# Minibinder variants against a DinB family protein

The target is a DinB family protein from Chloroflexota.

Target sequence: MNAKTALEAQFLATLAMLNQIVDRCPDEIWDDPSDENKVWHVAYHALFYAHLYLSQKDEEMEPWPKARENYNVLGDTMPFPPHDPVDHSIPYTKNDIHEYINFCREQVRQQIAVVDLEAAESGFFWIPLSKFELQLYNMRHLQSHVGELAHRLWIGGVSTDWIGQPE

Starting binder: MSFREMLRRALKLVVRLMLRELGLDPDSVEGKTPEELIEIGDELKERLRGLEGSSARAAELRREWEEPIRGIRNRR

This is the structural model for those sequences.
């Protein structure tokens, strides 16, 4: 069965695209005060959910050592009640985000190797999808933000290359 | 605080408000798991539908219930 090999390869390719974005992002764009959600923040958010949904269950998410409470939330308030304010004012550095990308690469390799793609339950009580469909959903979400960030760089005069398969 | 616990607290808050609007005991859900809270909230939101013609609060609570579920499932 090639499904696991395909998922691993395409996750790694998407992460390579994000890594390129981080490498090429100018400092003035990284934490641009005119952006509601900063480049570093969108990158962290995308990696956090990729990391979360690569886990077999919500209780089994391996902690990333530099994770910060609520930094996965875009915008200034929690998206659910009681909608408390969220403090995410301290940027992650490019090195921090490179470290999280590397951590997520290992999560891809470890978790895709053991996932039961035929399981009907996702492992996340709020996700009514099979494990296989969850990984398609997960990759779609990650790539959506990669595309968003690639576009921000392009508007700022910086091009990035499409990466169709991992190196 | 874990993402699971954060979500559990949000679900519990909304379910308690729904119970109060329906004249039921908000403390009846103490100790419930997130899975149990979702089942209860889904049932209560349907009961709130019957009140929405006469209660703006009931309509608001039904929307708030759907927002946490949708927000988590659709968070980008």
């Amino acid at each position: 069965m090639n499904a696991k090999t395909a998922l691993e390869a395409q996750f790694l390719a998407t992460l390579a695209m994000l890594n390129q974005i981080v490498d090429r992002c100018p400092d003035e764009i990284w934490d641009d005060p005119s952006d509601e959600n900063k480049v570093w923040h969108v990158a962290y958010h995308a990696l956090f959910y990729a990391h979360l949904y690569l886990s077999q269950k919500d209780e089994e998410m391996e902690p990333w050592p530099k994770a910060r409470e609520n930094y996965n939330v875009l915008g200034d308030t929690m998206p659910f009640p009681p909608h408390d304010p969220v403090d995410h004012s301290i940027p992650y550095t490019k090195n921090d985000i490179h470290e999280y990308i590397n951590f997520c690469r290992e999560q891809v390799r470890q978790q895709i190797a053991v996932v039961d793609l035929e399981a009907a339950e996702s492992g996340f009580f709020w996700i009514p999808l099979s494990k296989f469909e969850l990984q398609l959903y997960n990759m779609r979400h990650l790539q959506s933000h990669v595309g968003e960030l690639a576009h921000r760089l392009w508007i700022g005069g910086v091009s990035t290359d499409w990466i169709g398969q991992p190196e | 605080m874990s993402f699971r616990e954060m979500l559990r607290r949000a679900l519990k808050l909304v379910v308690r408000l729904m119970l109060r609007e329906l004249g039921l005991d908000p403390d009846s859900v103490e100790g419930k798991t997130p899975e149990e809270l979702i089942e209860i909230g889904d049932e209560l939101k349907e009961r709130l539908r019957g009140l929405e013609g006469s209660s703006a609060r009931a309509a608001e609570l039904r929307r708030e219930w759907e927002e946490p579920i949708r927000g988590i499932r659709n968070r980008r």

All structures and outcomes here are predictions, and none rests on a measurement.

## Trial 1: positions 7 and 34

The binder gets lysine in place of Leu7 and methionine in place of Pro34. Leu7, in helix 1, lies against target Phe125 and Trp126, and Pro34, in helix 2, also meets Phe125.

The variant ranks far worse than the start, which remains the working design. No reliable complex emerges. A charge beside two aromatic rings is a plausible cause, though the methionine may contribute.

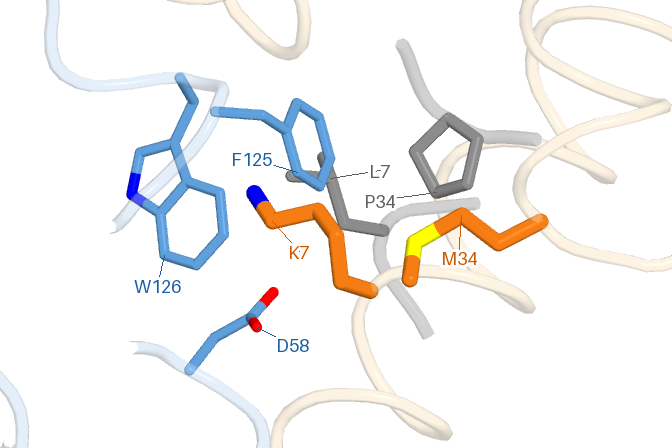
Lysine in place of Leu7 and methionine in place of Pro34, with old side chains gray, new ones orange, and target Asp58, Phe125 and Trp126 blue. Throughout, dashed lines are the polar contacts of just the one model drawn; the discussion ignores those that don't recur across predictions.

## Trial 2: positions 35 and 68

The edits are glycine in place of Glu35 and phenylalanine in place of Pro68. Glu35, in helix 2, touches target Phe125, while Pro68, in helix 3, grazes target Phe80 and Pro81.

This is a poorer predicted binder and is dropped. Its placement is too uncertain to show contacts, but glycine may both give up the Phe125 contact and loosen helix 2.

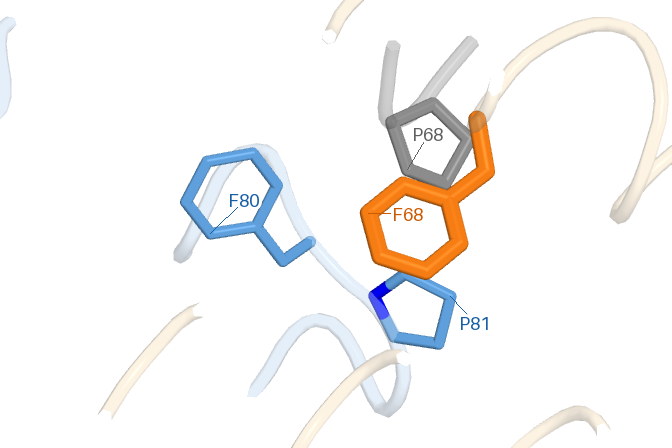
Phenylalanine in place of Pro68, with target Phe80 and Pro81.

## Trial 3: positions 4 and 76

This trial puts asparagine in place of Arg4 and glutamine in place of Arg76. In helix 1, Arg4 forms a salt bridge with target Asp58 and touches Glu59 and Phe125. The C-terminal Arg76 rests on target His141 and His145.

The pair is predicted to weaken binding and is not kept. The model finds no dependable binding mode, possibly because neutral asparagine cannot replace the salt bridge.

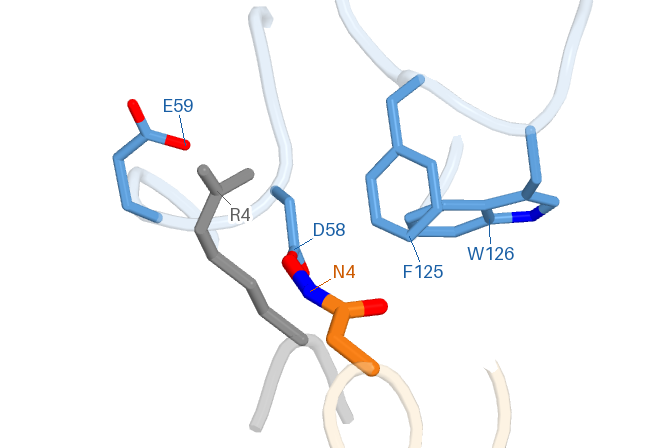
Asparagine in place of Arg4, with target Asp58, Glu59, Phe125 and Trp126.

## Trial 4: positions 38 and 73

The binder takes alanine in place of Ile38 and histidine in place of Arg73. Ile38, in helix 2, contacts target Phe125. Arg73, in helix 3, meets target Trp126 and Pro128 and has a backbone hydrogen bond with Tyr137.

The variant ranks about the same, so the working design stands. Ala38 still reaches Phe125. The binder shifts, and His73 hydrogen bonds with target His45, Tyr53, Tyr137, His141 and His145. Losses elsewhere may cancel these gains, as binder Arg4 leaves Phe125 and binder Ile72 leaves Trp126.

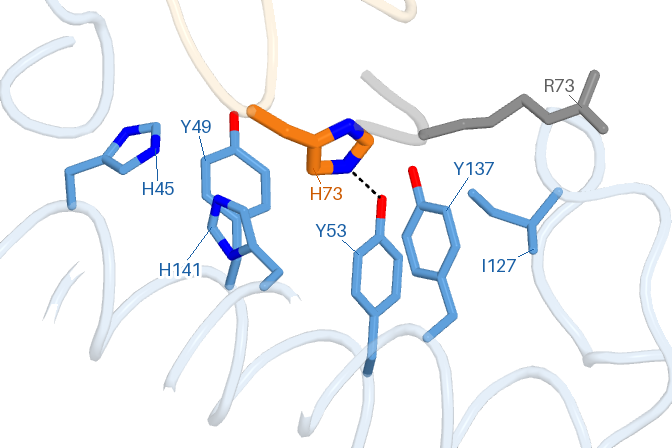
Histidine in place of Arg73 among target His45, Tyr49, Tyr53, Tyr137 and His141, with the old binder overlaid on the new pose.

## Trial 5: positions 35 and 64

Leucine goes in place of both Glu35 and Glu64. The former touches target Phe125, and the latter, in helix 3, touches target Pro81 and hydrogen bonds to His83.

The result ranks worse and is set aside. It cannot be placed on the target with confidence. Leucine's side chain cannot hydrogen bond to His83, but whether that matters is unclear.

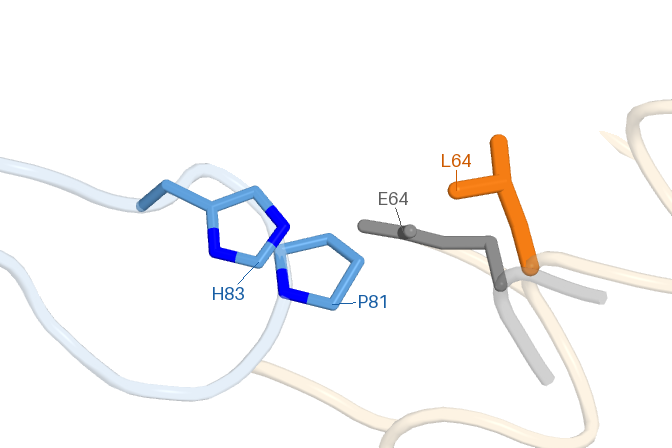
Leucine in place of Glu64, with target Pro81 and His83.

## Trial 6: positions 3 and 75

The edits are valine in place of Phe3 and tyrosine in place of Arg75. Phe3, in helix 1, leans on target Trp126, and Arg75, in the C-terminal tail, on target Pro79.

The modelled interaction gets stronger, and this becomes the working design. Val3 keeps Trp126 and adds target Phe48 and Leu52, while Tyr75 meets target Tyr49. Binder Leu11 eases away from target Phe125, and binder Glu64 loses its hydrogen bond. The smaller valine may fit this hydrophobic patch more easily, and the tyrosine offers aromatic packing, so either could be responsible.

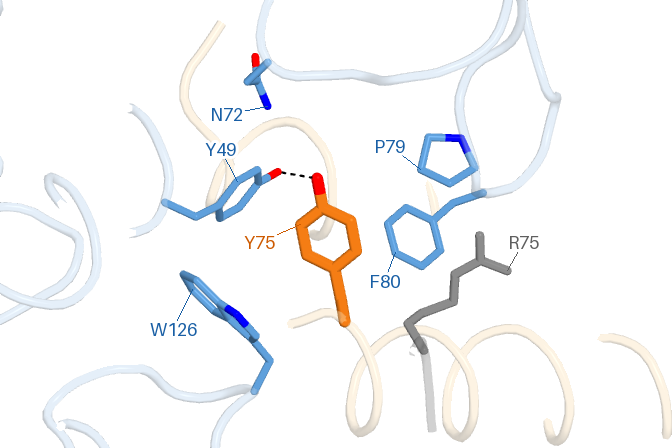
Tyrosine in place of Arg75 near target Tyr49, Pro79 and Phe80, with the old binder overlaid on the new pose.

## Trial 7: positions 11 and 76

The binder gets lysine in place of Leu11 and valine in place of Arg76. Leu11, in helix 1, now only brushes target Phe125, as Arg76 does target Tyr137 and His141.

The variant is predicted to bind far more weakly and is discarded. No trustworthy complex forms, and such light contacts hardly explain the loss. Lysine may disturb the binder's own packing or bring a charge too near Phe125.

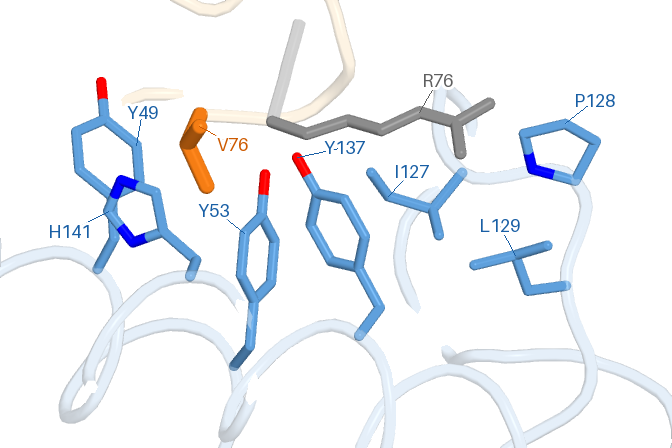
Valine in place of Arg76, with target Tyr49, Tyr53, Tyr137 and His141.

## Trial 8: positions 7 and 76

This trial puts phenylalanine in place of Leu7 and proline in place of Arg76. Leu7 sits among target Phe80, Phe125 and Trp126, while Arg76 skims target Tyr137 and His141.

It is a better predicted binder, and both edits carry forward. Phe7 meets the same rings. Pro76 settles against target Tyr49 and His141, with a backbone hydrogen bond to Tyr53. Binder Tyr75 gains a backbone hydrogen bond with target Tyr137, and binder Arg9 a salt bridge with target Asp84. A flat ring may suit the aromatic cluster, and proline may steady the tail.

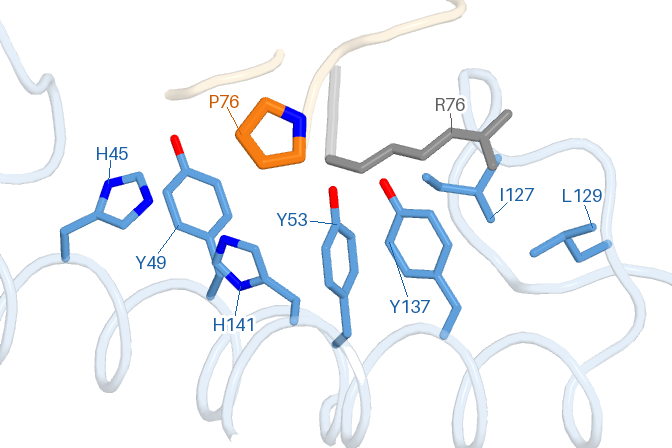
Proline in place of Arg76, with target Tyr49, Tyr53, Tyr137 and His141.

## Trial 9: positions 75 and 76

The tail takes phenylalanine in place of Tyr75 and aspartate in place of Pro76. Tyr75 hydrogen bonds to target Tyr49 and lies against it and Phe80. Pro76 engages target Tyr49, Tyr53 and His141.

The variant ranks worse, and neither edit stays. Phe75 keeps the packing and adds target Pro79 but lacks the bond to Tyr49, while Asp76 loses the backbone bond to Tyr53. The tail is probably less well anchored.

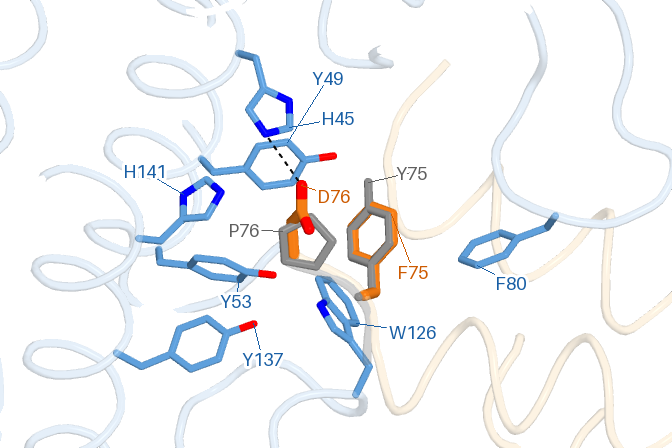
Phenylalanine in place of Tyr75 and aspartate in place of Pro76, with target Tyr49, Tyr53, Phe80 and His141.

## Trial 10: positions 72 and 76

The edits are tyrosine in place of Ile72 and methionine in place of Pro76. Ile72, in helix 3, contacts target Phe80 and Trp126, and Pro76 sits at target Tyr49, Tyr53 and His141.

The modelled interaction gets weaker, so the working design is unchanged. Tyr72 finds no stable contact, Met76 touches only target Tyr137 and His141, and binder Tyr75 comes off Tyr49 and Phe80. Tyrosine may be too bulky at 72, or the tail may drift without proline.

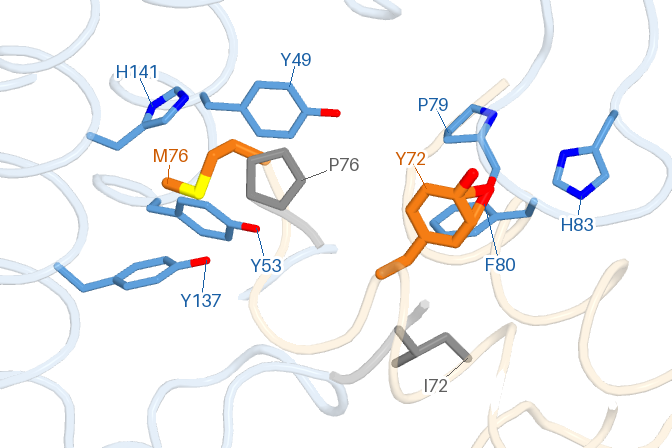
Tyrosine in place of Ile72 and methionine in place of Pro76, with target Tyr49, Phe80, Tyr137 and His141.

## Trial 11: positions 7 and 38

The binder gets tyrosine in place of Phe7 and arginine in place of Ile38. Phe7 nestles among target Phe80, Phe125 and Trp126, and Ile38 also touches Phe125.

The pair is predicted to weaken binding and is dropped. Tyr7 keeps its aromatic neighbours, but Arg38 scarcely reaches Phe125, and binder Tyr75 loses its hold on target Tyr49 and Tyr137. Both edits add polarity to a hydrophobic patch, which may be the cost.

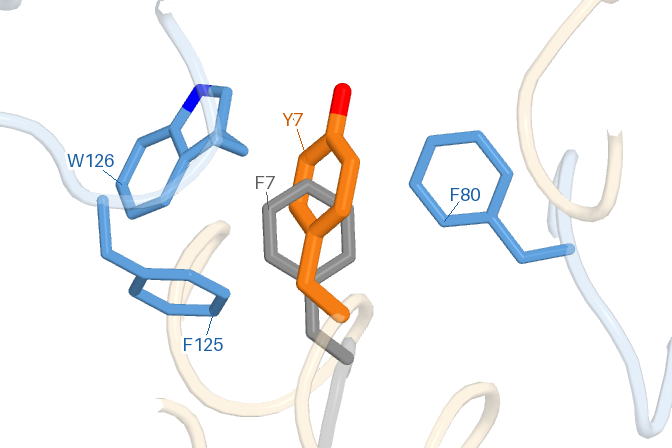
Tyrosine in place of Phe7, with target Phe80, Phe125 and Trp126.

## Trial 12: positions 7 and 67

Tyrosine in place of Phe7 now comes with histidine in place of Glu67. Phe7 occupies the target's aromatic cluster, and Glu67, in helix 3, rests on target Pro81.

This variant ranks worse and is not kept. Tyr7 holds the same rings, His67 has no lasting partner, and binder Ile72 leaves target Trp126. Two losses with Tyr7 suggest that its hydroxyl fits poorly, although neither trial isolates it.

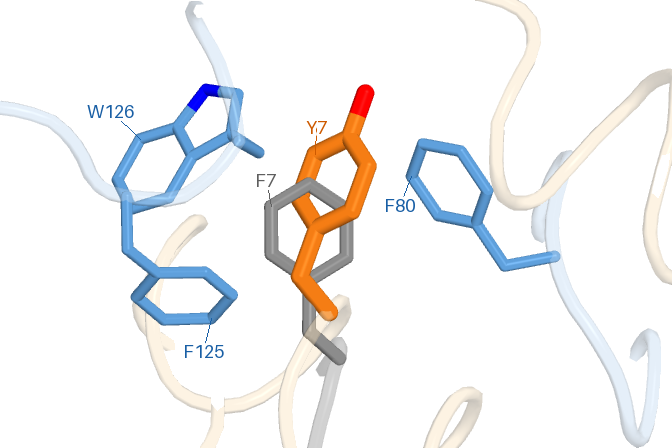
Tyrosine in place of Phe7, beside target Phe80, Phe125 and Trp126.

## Trial 13: positions 71 and 75

This trial puts glutamine in place of Gly71 and histidine in place of Tyr75. Gly71, in helix 3, grazes target Phe80, and Tyr75 engages target Tyr49, Phe80 and Tyr137.

The result is a poorer predicted binder and is set aside. Gln71 lies against Phe80, and His75 keeps the tyrosine's packing and hydrogen bonds, so the contacts do not explain the loss.

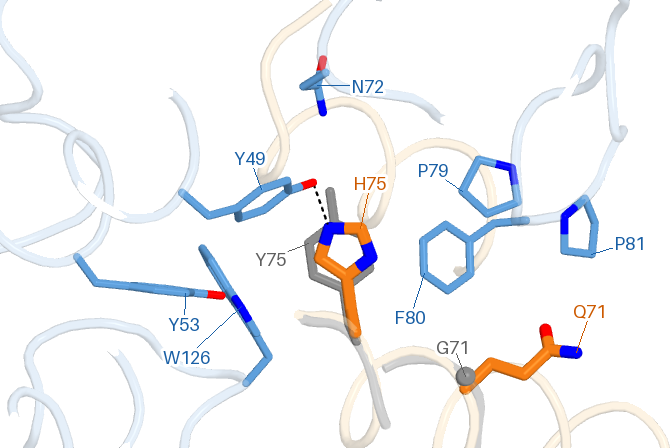
Glutamine in place of Gly71 and histidine in place of Tyr75, with target Tyr49, Pro79 and Phe80.

## Trial 14: positions 4 and 67

The edits are valine in place of Arg4 and leucine in place of Glu67. Arg4 forms salt bridges with target Asp58 and Glu59 and touches Phe125, while Glu67 meets target Pro81.

The variant is predicted to bind more weakly, and the working design stands. Val4 touches target Asp58 and Trp126 but cannot pair with the acids, and Leu67 makes no consistent contact. The lost salt bridges are a likely cause, in line with trial 3.

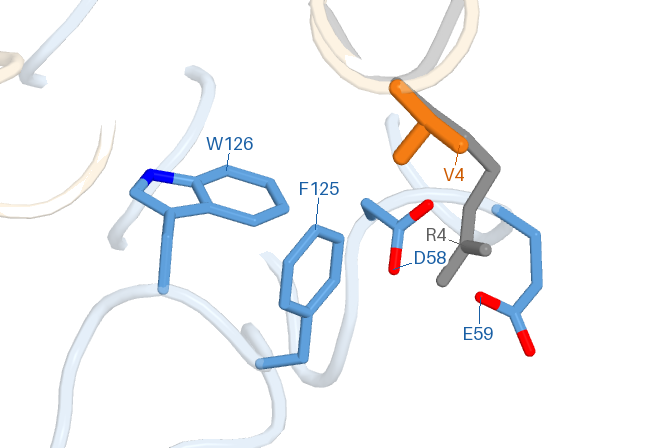
Valine in place of Arg4, with target Asp58, Glu59, Phe125 and Trp126.

## Trial 15: positions 7 and 68

The binder takes histidine in place of Phe7 and leucine in place of Pro68. Phe7 contacts target Phe80, Phe125 and Trp126, whereas Pro68 only brushes Phe80.

This variant is predicted to bind more tightly and becomes the working design. His7 keeps the same partners, and Leu68 presses against Phe80. Binder Met1 gains target Met78, and binder Val3 gains target Tyr49 and Leu52, although binder Tyr75 loses its hydrogen bonds and binder Ala10 leaves Phe80. Leucine may improve both the packing and the regularity of helix 3, but its share cannot be separated from histidine's.

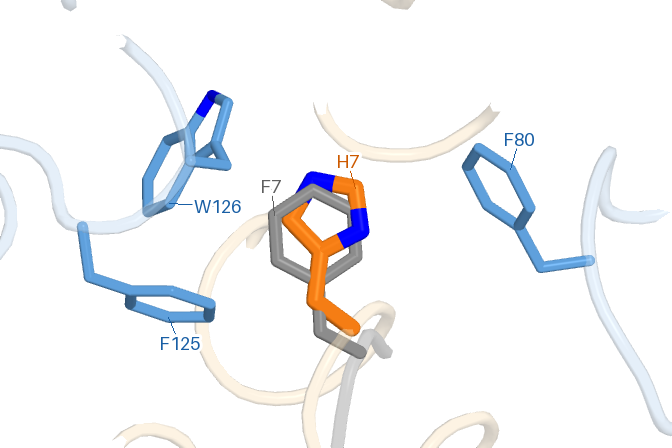
Histidine in place of Phe7, with target Phe80, Phe125 and Trp126.

## Trial 16: positions 7 and 13

Helix 1 gets glutamine in place of His7 and glutamate in place of Leu13. His7 sits in the target's aromatic cluster, and Leu13 covers target Pro81 and Pro82.

The variant ranks far worse and is discarded. Gln7 reaches the same rings, Glu13 keeps only Pro81, and binder Pro76 slips off target Tyr49, though binder Tyr75 regains its hydrogen bonds. Losing the ring at 7 and setting a charge against the nonpolar prolines could both be costly.

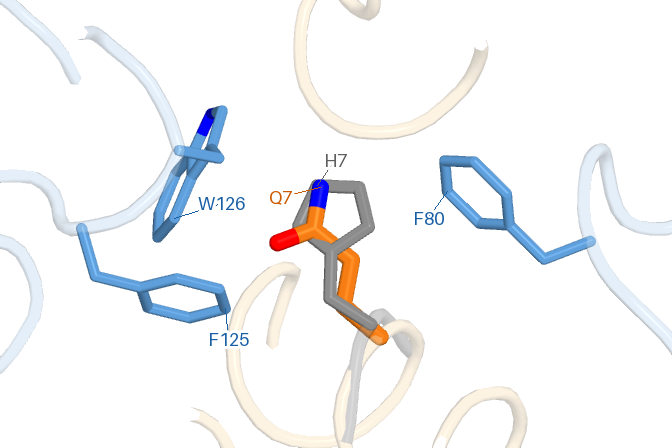
Glutamine in place of His7, with target Phe80, Phe125 and Trp126.

## Trial 17: positions 4 and 9

The edits, both in helix 1, are glutamate in place of Arg4 and valine in place of Arg9. Arg4 pairs with target Asp58 and Glu59, while Arg9 pairs with target Asp84 and touches Pro82.

The modelled interaction gets much weaker, and neither edit stays. Glu4 puts a negative charge beside Asp58 and Glu59, Val9 only skims target Pro81 and Pro82, and binder Met1 loses target Asn70 and Met78. Repulsion on top of the missing salt bridges probably accounts for the large drop.

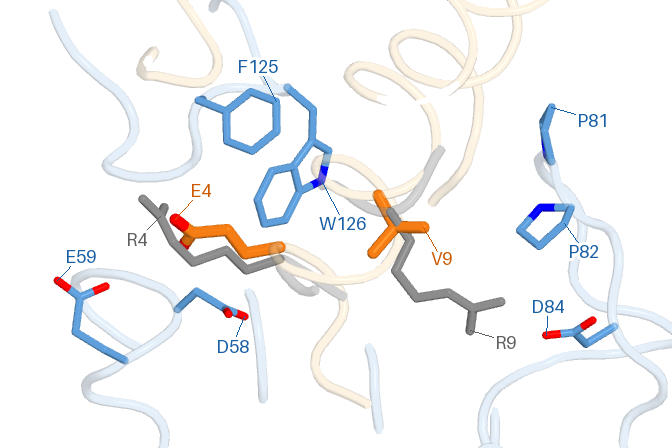
Glutamate in place of Arg4 and valine in place of Arg9, with target Asp58, Glu59, Pro82 and Asp84.

## The best design

The design from trial 15 is the best overall and ranks far better than the start. It carries Val3, His7, Leu68, Tyr75 and Pro76, and its interface is predicted with confidence.

Final binder: MSVREMHRRALKLVVRLMLRELGLDPDSVEGKTPEELIEIGDELKERLRGLEGSSARAAELRREWEELIRGIRNYP

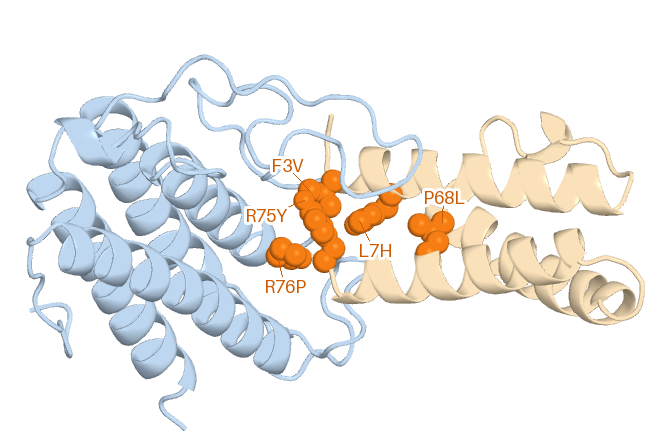
The whole final complex, with the target pale blue, the binder pale orange and side chains that differ from the start as orange spheres.

## What this target wants from a binder

Because the edits come in pairs, preferences at single positions are inferences. The predictions favor a largely nonpolar surface around target Phe80, Phe125 and Trp126. Binder position 7 sits at its center and does best with phenylalanine or histidine. Binder Leu68 and Ile72 cover Phe80, while binder Leu11, Pro34, Glu35 and Ile38 surround Phe125. Nearby, a small hydrophobic residue at binder position 3 suits target Phe48 and Leu52, and leucine at 13 suits target Pro81 and Pro82.

The predictions also favor arginine at binder positions 4 and 9, the first facing target Asp58 and Glu59 and the second Asp84. The preferred tail is Tyr75 followed by Pro76, which anchors the binder at target Tyr49, Tyr53 and His141.

They argue against a neutral or acidic residue at binder position 4, new charges at 7, 11, 13 or 38, tyrosine at 7 or 72, glutamine at 7, and replacing Glu35, Glu67, Tyr75 or Pro76. Extra hydrogen bonds alone do not ensure a better predicted binder.